The target is a eukaryotic peptide-methionine (R)-S-oxide reductase: MAAPGSVQKSEEEWRAVLSPEQFRILREKGTEPKFTGEYDKVFEEGVYNCSGCGTPLYKSTTKFDSGCGWPAFYEGLPGAINRSPDPDGRRTEITCAACGGHLGHVFKGEGHKVPTDERHCVNSVSVKLVPGKSTL

The starting antibody Fv, with heavy (HC) and light (LC) chains each numbered sequentially: VH: EVQLVQSGAEVKKPGASVKVSCKASGYNFTGNNFHWVRQAPGQGLEWIGGIFLDDGETIYRRKFQGRVTMTADTSTSTVYMELSSLRSEDTAVYYCARGLGANFAYWGQGTLVTVSS VL: DVQVTQSPSSLSASVGDRVTITCRSSQSIQTYRGSNYLSWYLHKPGKAPQLLIYESSNRESGVPDRFSGSGSGTDFTLTISSLQPEDFATYYCMQGWDPPWTFGQGTKVEIK

The predicted pose of the binder on its target:
């Protein structure tokens, strides 16, 4: 895994390599509409990488259907995900540890039938699935 | 234990509004999604809409768009559904339900709303 | 919108009978990995609906094992292996694929 903060670019450098929608979500902390994202109902095997910097973030085996309209994962790869309370104290932001790209929010204790009872609610635009990296 | 407790029965005249409450307990309220489903006499279950507390967004079935408003008060763990411009066809039992995955695992006891002149 | 249609609309049965109810969706509601966004509910007058089966085949906690669900894609079945007196009710399937969430029209199971 890339070290925390190992990927740093200026705003102009990010604008040069990200699509406008990627920039809005990853750098400006935007959110894609519910039920519209590419990966909302995708459960194909692979690894979800940060779409900004390419750092691996989630294994497909931790993806589950939360019914909430965004891709949901119950656990990130070791050291891949940073957590930070929102200013209003209501939600906890999750970001790519390597580049600081906004992924979405994490929720705890909702009663989901997954090992951690956590829901990493992730914008599809923030990640890119790399198929076929599952282990035996 | 998860419980959803709704407000009591209502009798309304056509053209009025009704606001039904649903108080949730036994779990973390923030980030959940809640739905309202009704059953008119002699009819099946009908989804009205839902409120998603992770971002506060609401989604309504098209036939209710413009007449229904769903809100939440996190300090009291309560969701509300308000239906305006009531007609006799709105007579029904109204249920709140909590979404978990792709299903409704927990339901309130129901609130009878009667619309009569 | 995804629609679901139940069959039959009603049936008469005796205690101990095997009962089968079908639900067909207007499009596949199965994910790539095979999860199905279909659930089954029991509803009696004056009571809240009760979740019986989620994801087409998983029995909810506390539901008797005489209830089972099967099917995938567009075609789904609820089976009650040996009908009990408390099972006379109306049964609904529901799709949870995309909003608006939609229920079947219901199947009323009546005492013969």
């Amino acid at each position: 895994m890339a070290a925390p903060g190992s990927v740093q670019k200026s705003e102009e450098e990010w604008r040069a390599v990200l699509s406008p929608e990627q920039f809005r979500i990853l750098r400006e902390k935007g959110t894609e509409p519910k039920f519209t994202g590419e990966y909302d109902k995708v459960f194909e095997e692979g690894v979800y990488n940060c779409s900004g910097c390419g750092t691996p973030l989630y294994k497909s085996t931790t993806k589950f259907d939360s019914g909430c309209g965004w891709p949901a994962f119950y656990e990130g790869l070791p050291g891949a995900i940073n957590r930070s309370p929102d200013p209003d104290g209501r939600r906890t932001e999750i970001t790519c540890a390597a580049c600081g790209g906004h992924l979405g929010h994490v929720f705890k204790g909702e009663g989901h039938k997954v090992p951690t009872d956590e829901r990493h609610c992730v914008n599809s635009v923030s990640v890119k699935l790399v198929p076929g990296k599952s282990t035996l | 234990e998860v419980q959803l407790v709704q407000s009591g029965a209502e009798v309304k005249k056509p053209g009025a509004s009704v606001k039904v409450s649903c108080k949730a307990s036994g779990y973390n309220f923030t980030g959940n999604n809640f739905h309202w489903v009704r059953q008119a006499p002699g009819q099946g279950l009908e989804w009205i809409g839902g409120i998603f507390l992770d971002d506060g967004e609401t989604i309504y079935r098209r036939k209710f768009q413009g007449r229904v408003t769903m809100t939440a008060d996190t300090s009291t763990s309560t969701v509300y559904m308000e239906l305006s411009s009531l007609r006799s066809e709105d007579t029904a039992v109204y249920y709140c339900a909590r979404g978990l995955g792709a299903n409704f695992a927990y339901w309130g006891q129901g609130t009878l709303v009667t619309v009569s002149s | 919108d995804v629609q679901v249609t139940q069959s039959p609309s009603s049936l008469s049965a005796s205690v101990g009978d095997r009962v089968t109810i079908t639900c067909r969706s207007s499009q596949s509601i199965q994910t790539y990995r095979g999860s199905n966004y279909l659930s089954w509910y029991l509803h009696k007058p004056g009571k809240a609906p009760q979740l019986l089966i989620y994801e087409s085949s998983n029995r909810e906690s506390g539901v008797p094992d005489r209830f089972s669900g099967s099917g995938s894609g567009t075609d789904f079945t609820l089976t009650i292996s040996s009908l009990q007196p408390e099972d006379f009710a109306t049964y609904y399937c529901m799709q949870g694929w995309d909003p608006p969430w939609t229920f079947g029209q219901g199947t009323k199971v009546e005492i013969k």

All structures here are predicted, and every binding outcome is computed from them rather than measured.

It seems from the prediction that HC G31→K + LC Y54→D, when placed in the starting parent, is very unfavorable to binding. In the parent, HC G31 of CDR-H1 hydrogen-bonds through its backbone to target R119, while the framework residue LC Y54 grazes target K113. A lysine near R119 could bring crowding and charge repulsion, but the mutant yields no reliable complex in which to check this. Neither mutation is kept.

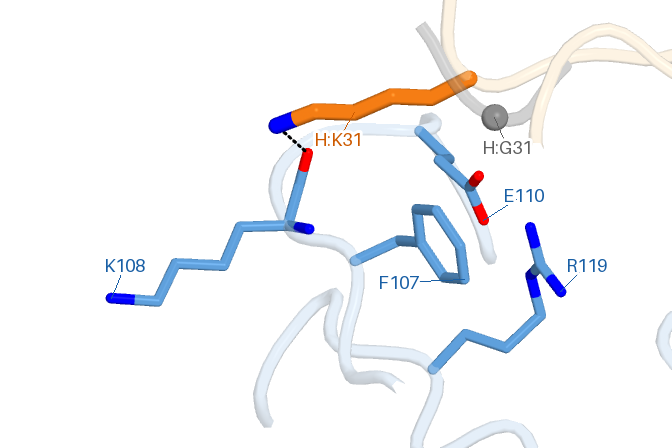
HC G31→K beside target F107, K108, E110 and R119, with the old side chain in gray, the new in orange and target residues in blue. Here and below, any dashes link polar atoms that lie close in one sampled model; the text counts only contacts that most of the models share.

Should HC F52→L + LC D98→S be adopted, the target is expected to be held far more weakly. HC F52 in CDR-H2 lies against target K34 and F35, and LC D98 in CDR-L3 forms a salt bridge with target K41. The mutant gives up an aromatic face and a charge together, so either loss could be responsible. The parent stays.

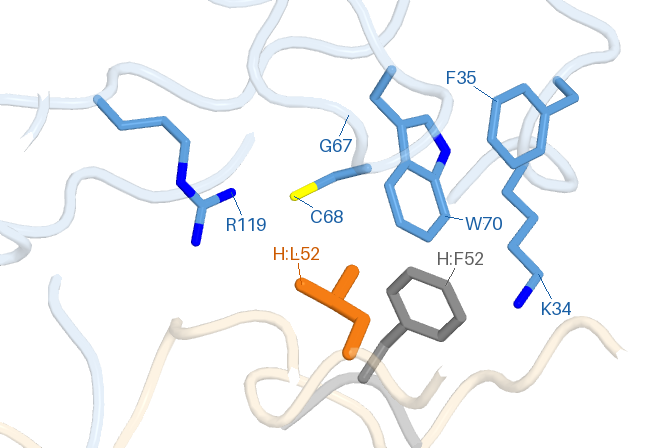
HC F52→L among target K34, F35, C68 and W70.

The mutant HC N33→L + HC R98→T is predicted to bind much more loosely than the parent and is dropped. HC N33 sits at the edge of target G67 and C68, and HC R98 in CDR-H3 donates a hydrogen bond to the backbone of target E110. Threonine is probably too short to reach that backbone, and leucine removes a polar group from CDR-H1.

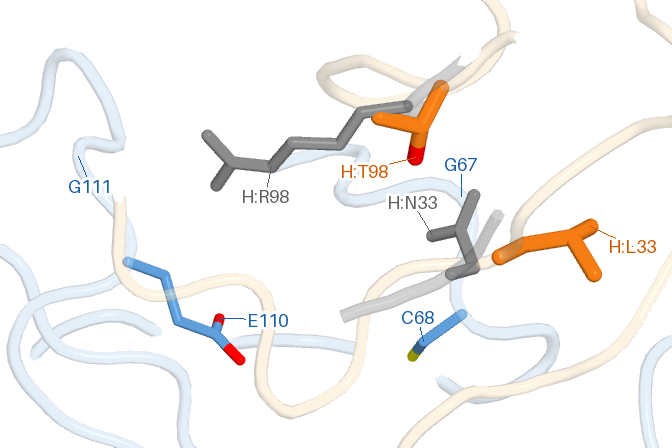
HC N33→L + HC R98→T with target G67, C68, E110 and G111.

For HC G31→S + LC P99→I, computed affinity falls sharply, and the parent is retained. HC G31 has its backbone bond to target R119, and LC P99 rests on target F35. Proline restricts the backbone, so isoleucine might reshape CDR-L3, although this pair cannot show which mutation does the harm.

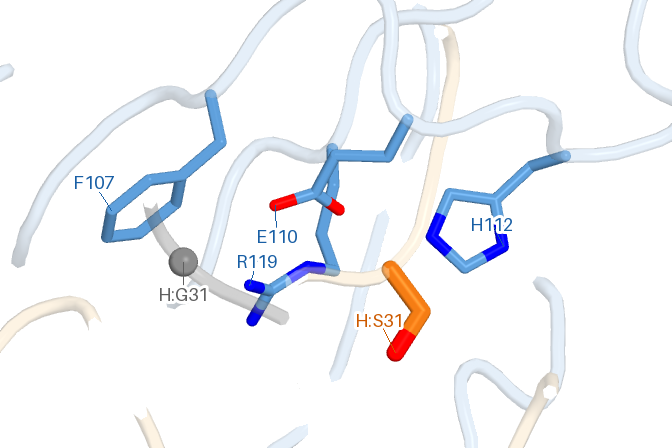
HC G31→S, laid onto the parent's pose, near target F107, E110, H112 and R119.

It seems that LC R33→W + LC W97→L, when modelled in the parent, strongly disfavors binding. LC R33 in CDR-L1 lies along target F43 and hydrogen-bonds to its backbone, while LC W97 meets target K41 through both packing and a backbone hydrogen bond. Tryptophan may lack the flexible reach of arginine, and leucine offers less surface than an indole ring. Both are discarded.

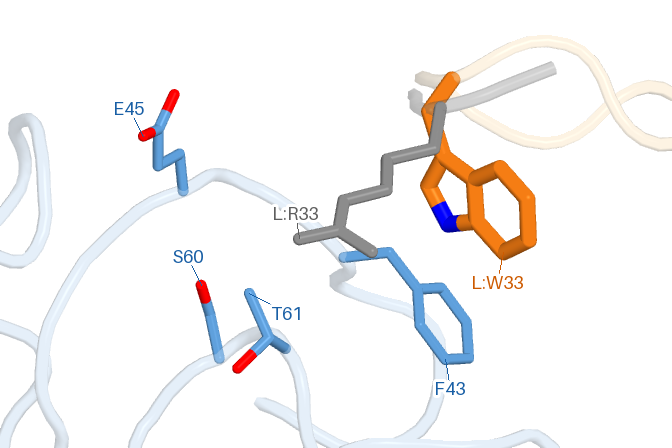
LC R33→W near target F43, E45, S60 and T61.

Should LC Y37→W + LC P99→M be adopted, the predicted hold on the target becomes far weaker, so the parent stands. LC Y37 in CDR-L1 contacts target K41 and D65 and hydrogen-bonds to the latter, an arrangement that a larger ring may not fit. This is also a second setback involving loss of the proline against target F35, which casts suspicion on that change without isolating it.

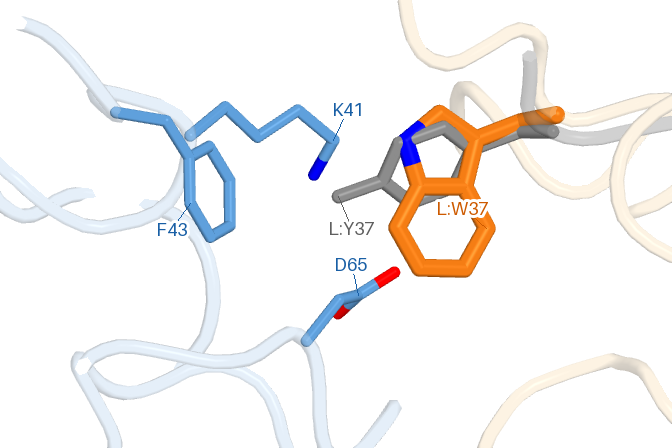
LC Y37→W, superposed on the parent's pose, with target K41, F43 and D65.

The mutant LC Y37→I + LC E60→D is expected to be a much looser binder and is set aside. Isoleucine cannot reproduce the tyrosine's hydrogen bond to target D65. LC E60 in CDR-L2 forms a salt bridge with target K113, and aspartate, though equally charged, is one methylene shorter and may fail to span the gap.

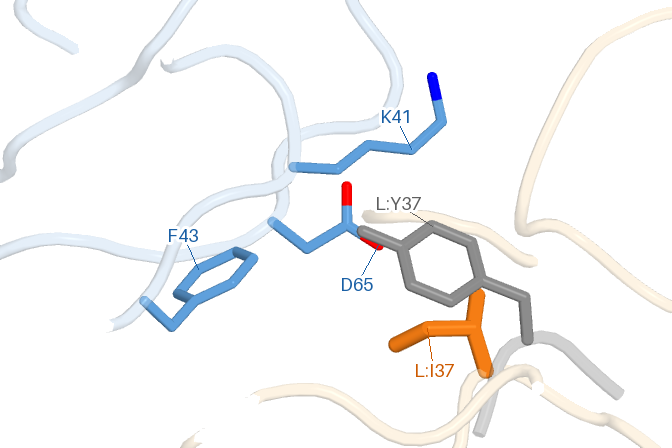
LC Y37→I beside target K41, F43 and D65.

For HC N32→H + LC D98→N, predicted affinity is essentially flat. HC N32 only brushes target E110, whereas histidine leans on it and hydrogen-bonds to its backbone. LC N98 trades the salt bridge to target K41 for a hydrogen bond, touches target F35 and removes a like charge near target D40. Elsewhere, HC D54, R98 and L100 lose their contacts with target W70, E110 and H112, respectively. Gains and losses appear to cancel, and the parent is unchanged.

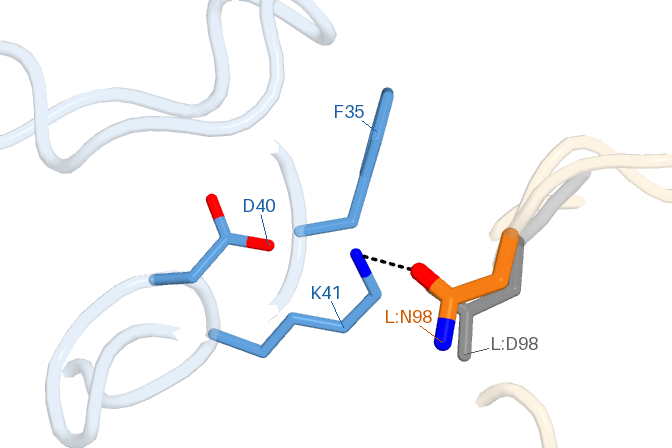
LC D98→N with target F35, D40 and K41.

It seems from the computation that HC F52→I + LC R33→K is highly unfavorable to binding. Both mutations preserve broad chemical character, yet no dependable bound structure emerges, and neither is kept. Leucine and isoleucine have now each replaced HC F52 in a poor mutant, suggesting that target K34 and F35 prefer a ring. Lysine may also be an imperfect substitute for arginine against target F43.

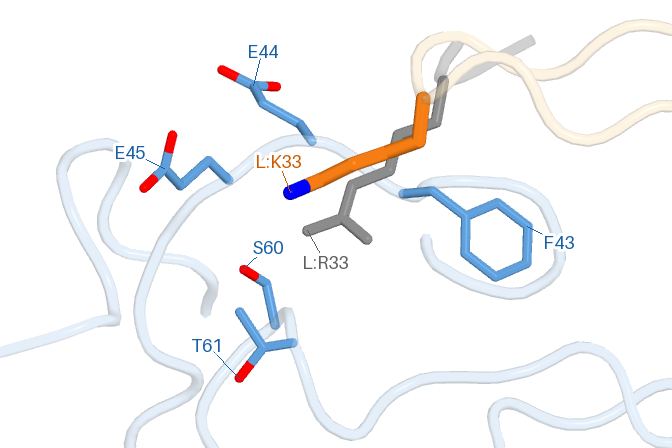
LC R33→K near target F43, E44 and E45.

Should HC A102→S + LC Y37→D be adopted, the target is predicted to be held more tightly. LC D37 exchanges the tyrosine's packing and hydrogen bond for a salt bridge with target K41, despite the nearby negative charge of target D65. LC D98 loses its own bridge to that lysine, and HC D54 leaves target W70. In CDR-H3, HC S102 skims target D65 just as alanine does. The new salt bridge is a plausible source of the gain, though it is not tested alone. This mutant becomes the parent.

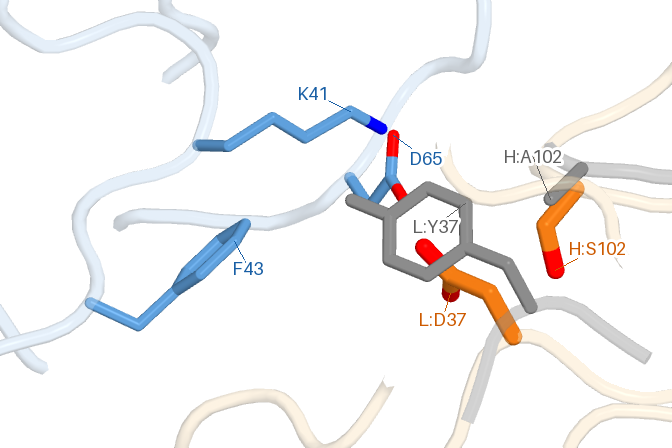
LC Y37→D + HC A102→S with target K41, F43 and D65.

The mutant HC G31→S + LC T31→I is predicted to bind more tightly than its parent. HC S31 keeps the backbone bond to target R119, adds packing against target F107 and E110, and hydrogen-bonds to the glutamate. LC I31 retains the threonine's contact with target F43 and extends to target D65, while HC S102 gains a hydrogen bond to target K41. Both mutations are carried forward. Since serine is acceptable here, its earlier setback more likely reflects LC P99→I, although the parent has also changed.

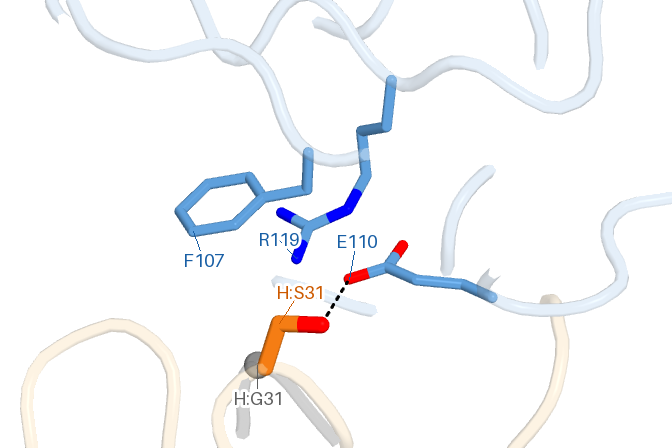
HC G31→S beside target F107, E110 and R119.

For LC D37→H + LC Y54→D, computed affinity stays about level. LC H37 rests against target D65, giving up both the repulsion there and the bridge to target K41, which LC D98 takes back. LC D54 loses the tyrosine's packing against target K113. HC N33 and S102 gain hydrogen bonds to target G67 and D65, respectively, but other contacts lapse, including that of HC L100 with target G111. The rearrangement looks like an even trade, and the parent is kept.

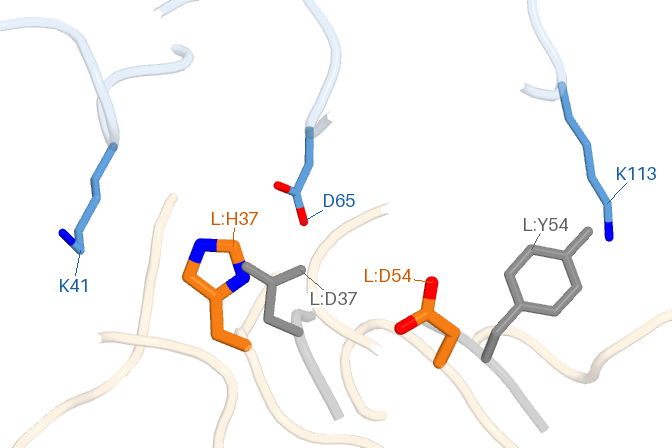
LC D37→H + LC Y54→D with target K41, D65 and K113.

It seems that HC N33→S + HC L100→H, when placed in the parent, greatly weakens predicted binding. HC L100 in CDR-H3 nestles against target G111 and H112, where a polar, rigid imidazole may fit poorly. HC N33 makes only slight contact with target G67 and C68, but both mutants that replace it fare badly, so a role in shaping the loop is possible. The pair is rejected.

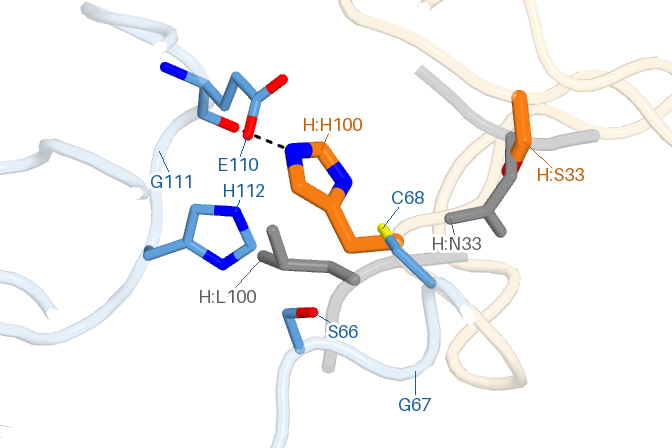
HC L100→H + HC N33→S among target G67, C68, G111 and H112.

Should HC D55→W + LC G96→D be adopted, the target is expected to be held much less firmly. In this parent, HC D55 forms a salt bridge with target K34 and touches target W70, so tryptophan removes a paired charge while adding bulk. LC G96 hardly reaches target K41, and a side chain there might strain CDR-L3. Without a trustworthy model of the mutant complex, both explanations remain tentative. The parent stays.

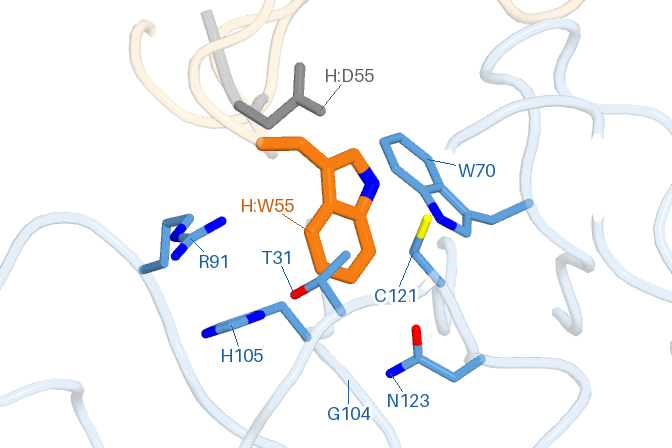
HC D55→W near target W70, R91, H105 and C121.

The mutant HC S102→T + HC N103→Y is computed to be a tighter binder than the parent, and both mutations are kept. HC T102 sits against target D65 in place of the serine's hydrogen bonds to target K41 and D65. HC Y103 just reaches target K113, whereas asparagine has no stable contact, and LC D98 now lies near the like charge of target D40. These contacts do not readily explain the gain.

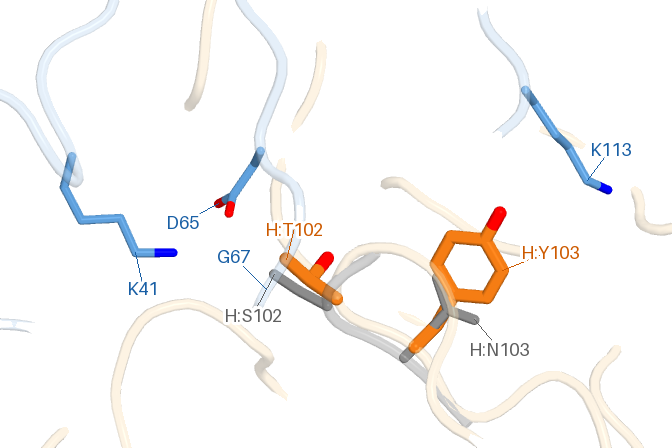
HC S102→T + HC N103→Y with target K41, D65, G67 and K113.

The best design overall carries HC G31→S + HC A102→T + HC N103→Y + LC T31→I + LC Y37→D. It is predicted to bind far better than the start, with moderate confidence in the modelled interface.

Its sequence is: VH: EVQLVQSGAEVKKPGASVKVSCKASGYNFTSNNFHWVRQAPGQGLEWIGGIFLDDGETIYRRKFQGRVTMTADTSTSTVYMELSSLRSEDTAVYYCARGLGTYFAYWGQGTLVTVSS VL: DVQVTQSPSSLSASVGDRVTITCRSSQSIQIYRGSNDLSWYLHKPGKAPQLLIYESSNRESGVPDRFSGSGSGTDFTLTISSLQPEDFATYYCMQGWDPPWTFGQGTKVEIK

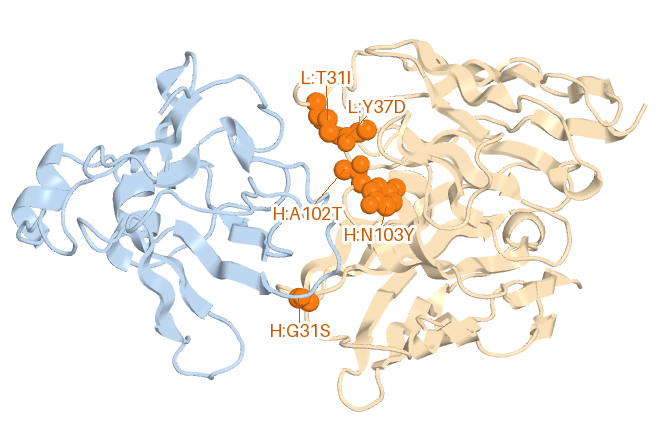
The whole final complex, with the target in pale blue, the binder in pale orange and side chains that differ from the start as orange spheres.

The predictions favor a binder that covers the target's aromatic loop residues and pairs acids with its basic ones. Target F35 takes nonpolar side chains at HC F52, HC I59, LC P99 and LC W101, and target F43 takes LC I31 and Y32. HC D54 and D55 bridge to target K34, with HC D54 also engaging target R119, while LC D37 pairs with target K41 and LC E60 with target K113. Along target E110 to H112, the favored partners are a small hydroxyl at HC S31, a long hydrogen-bond donor at HC R98 and an aliphatic chain at HC L100. HC T102 and Y103 are favored together, for unclear reasons.

Because every mutation is tested with a partner, the warnings are provisional. The predictions argue against removing the ring at HC F52 or the proline at LC P99, replacing HC N33 or LC R33, and putting large side chains at HC positions 31 and 55. At LC position 37 they favor aspartate and tolerate histidine, whereas tryptophan and isoleucine appear only in mutants with much weaker predicted binding.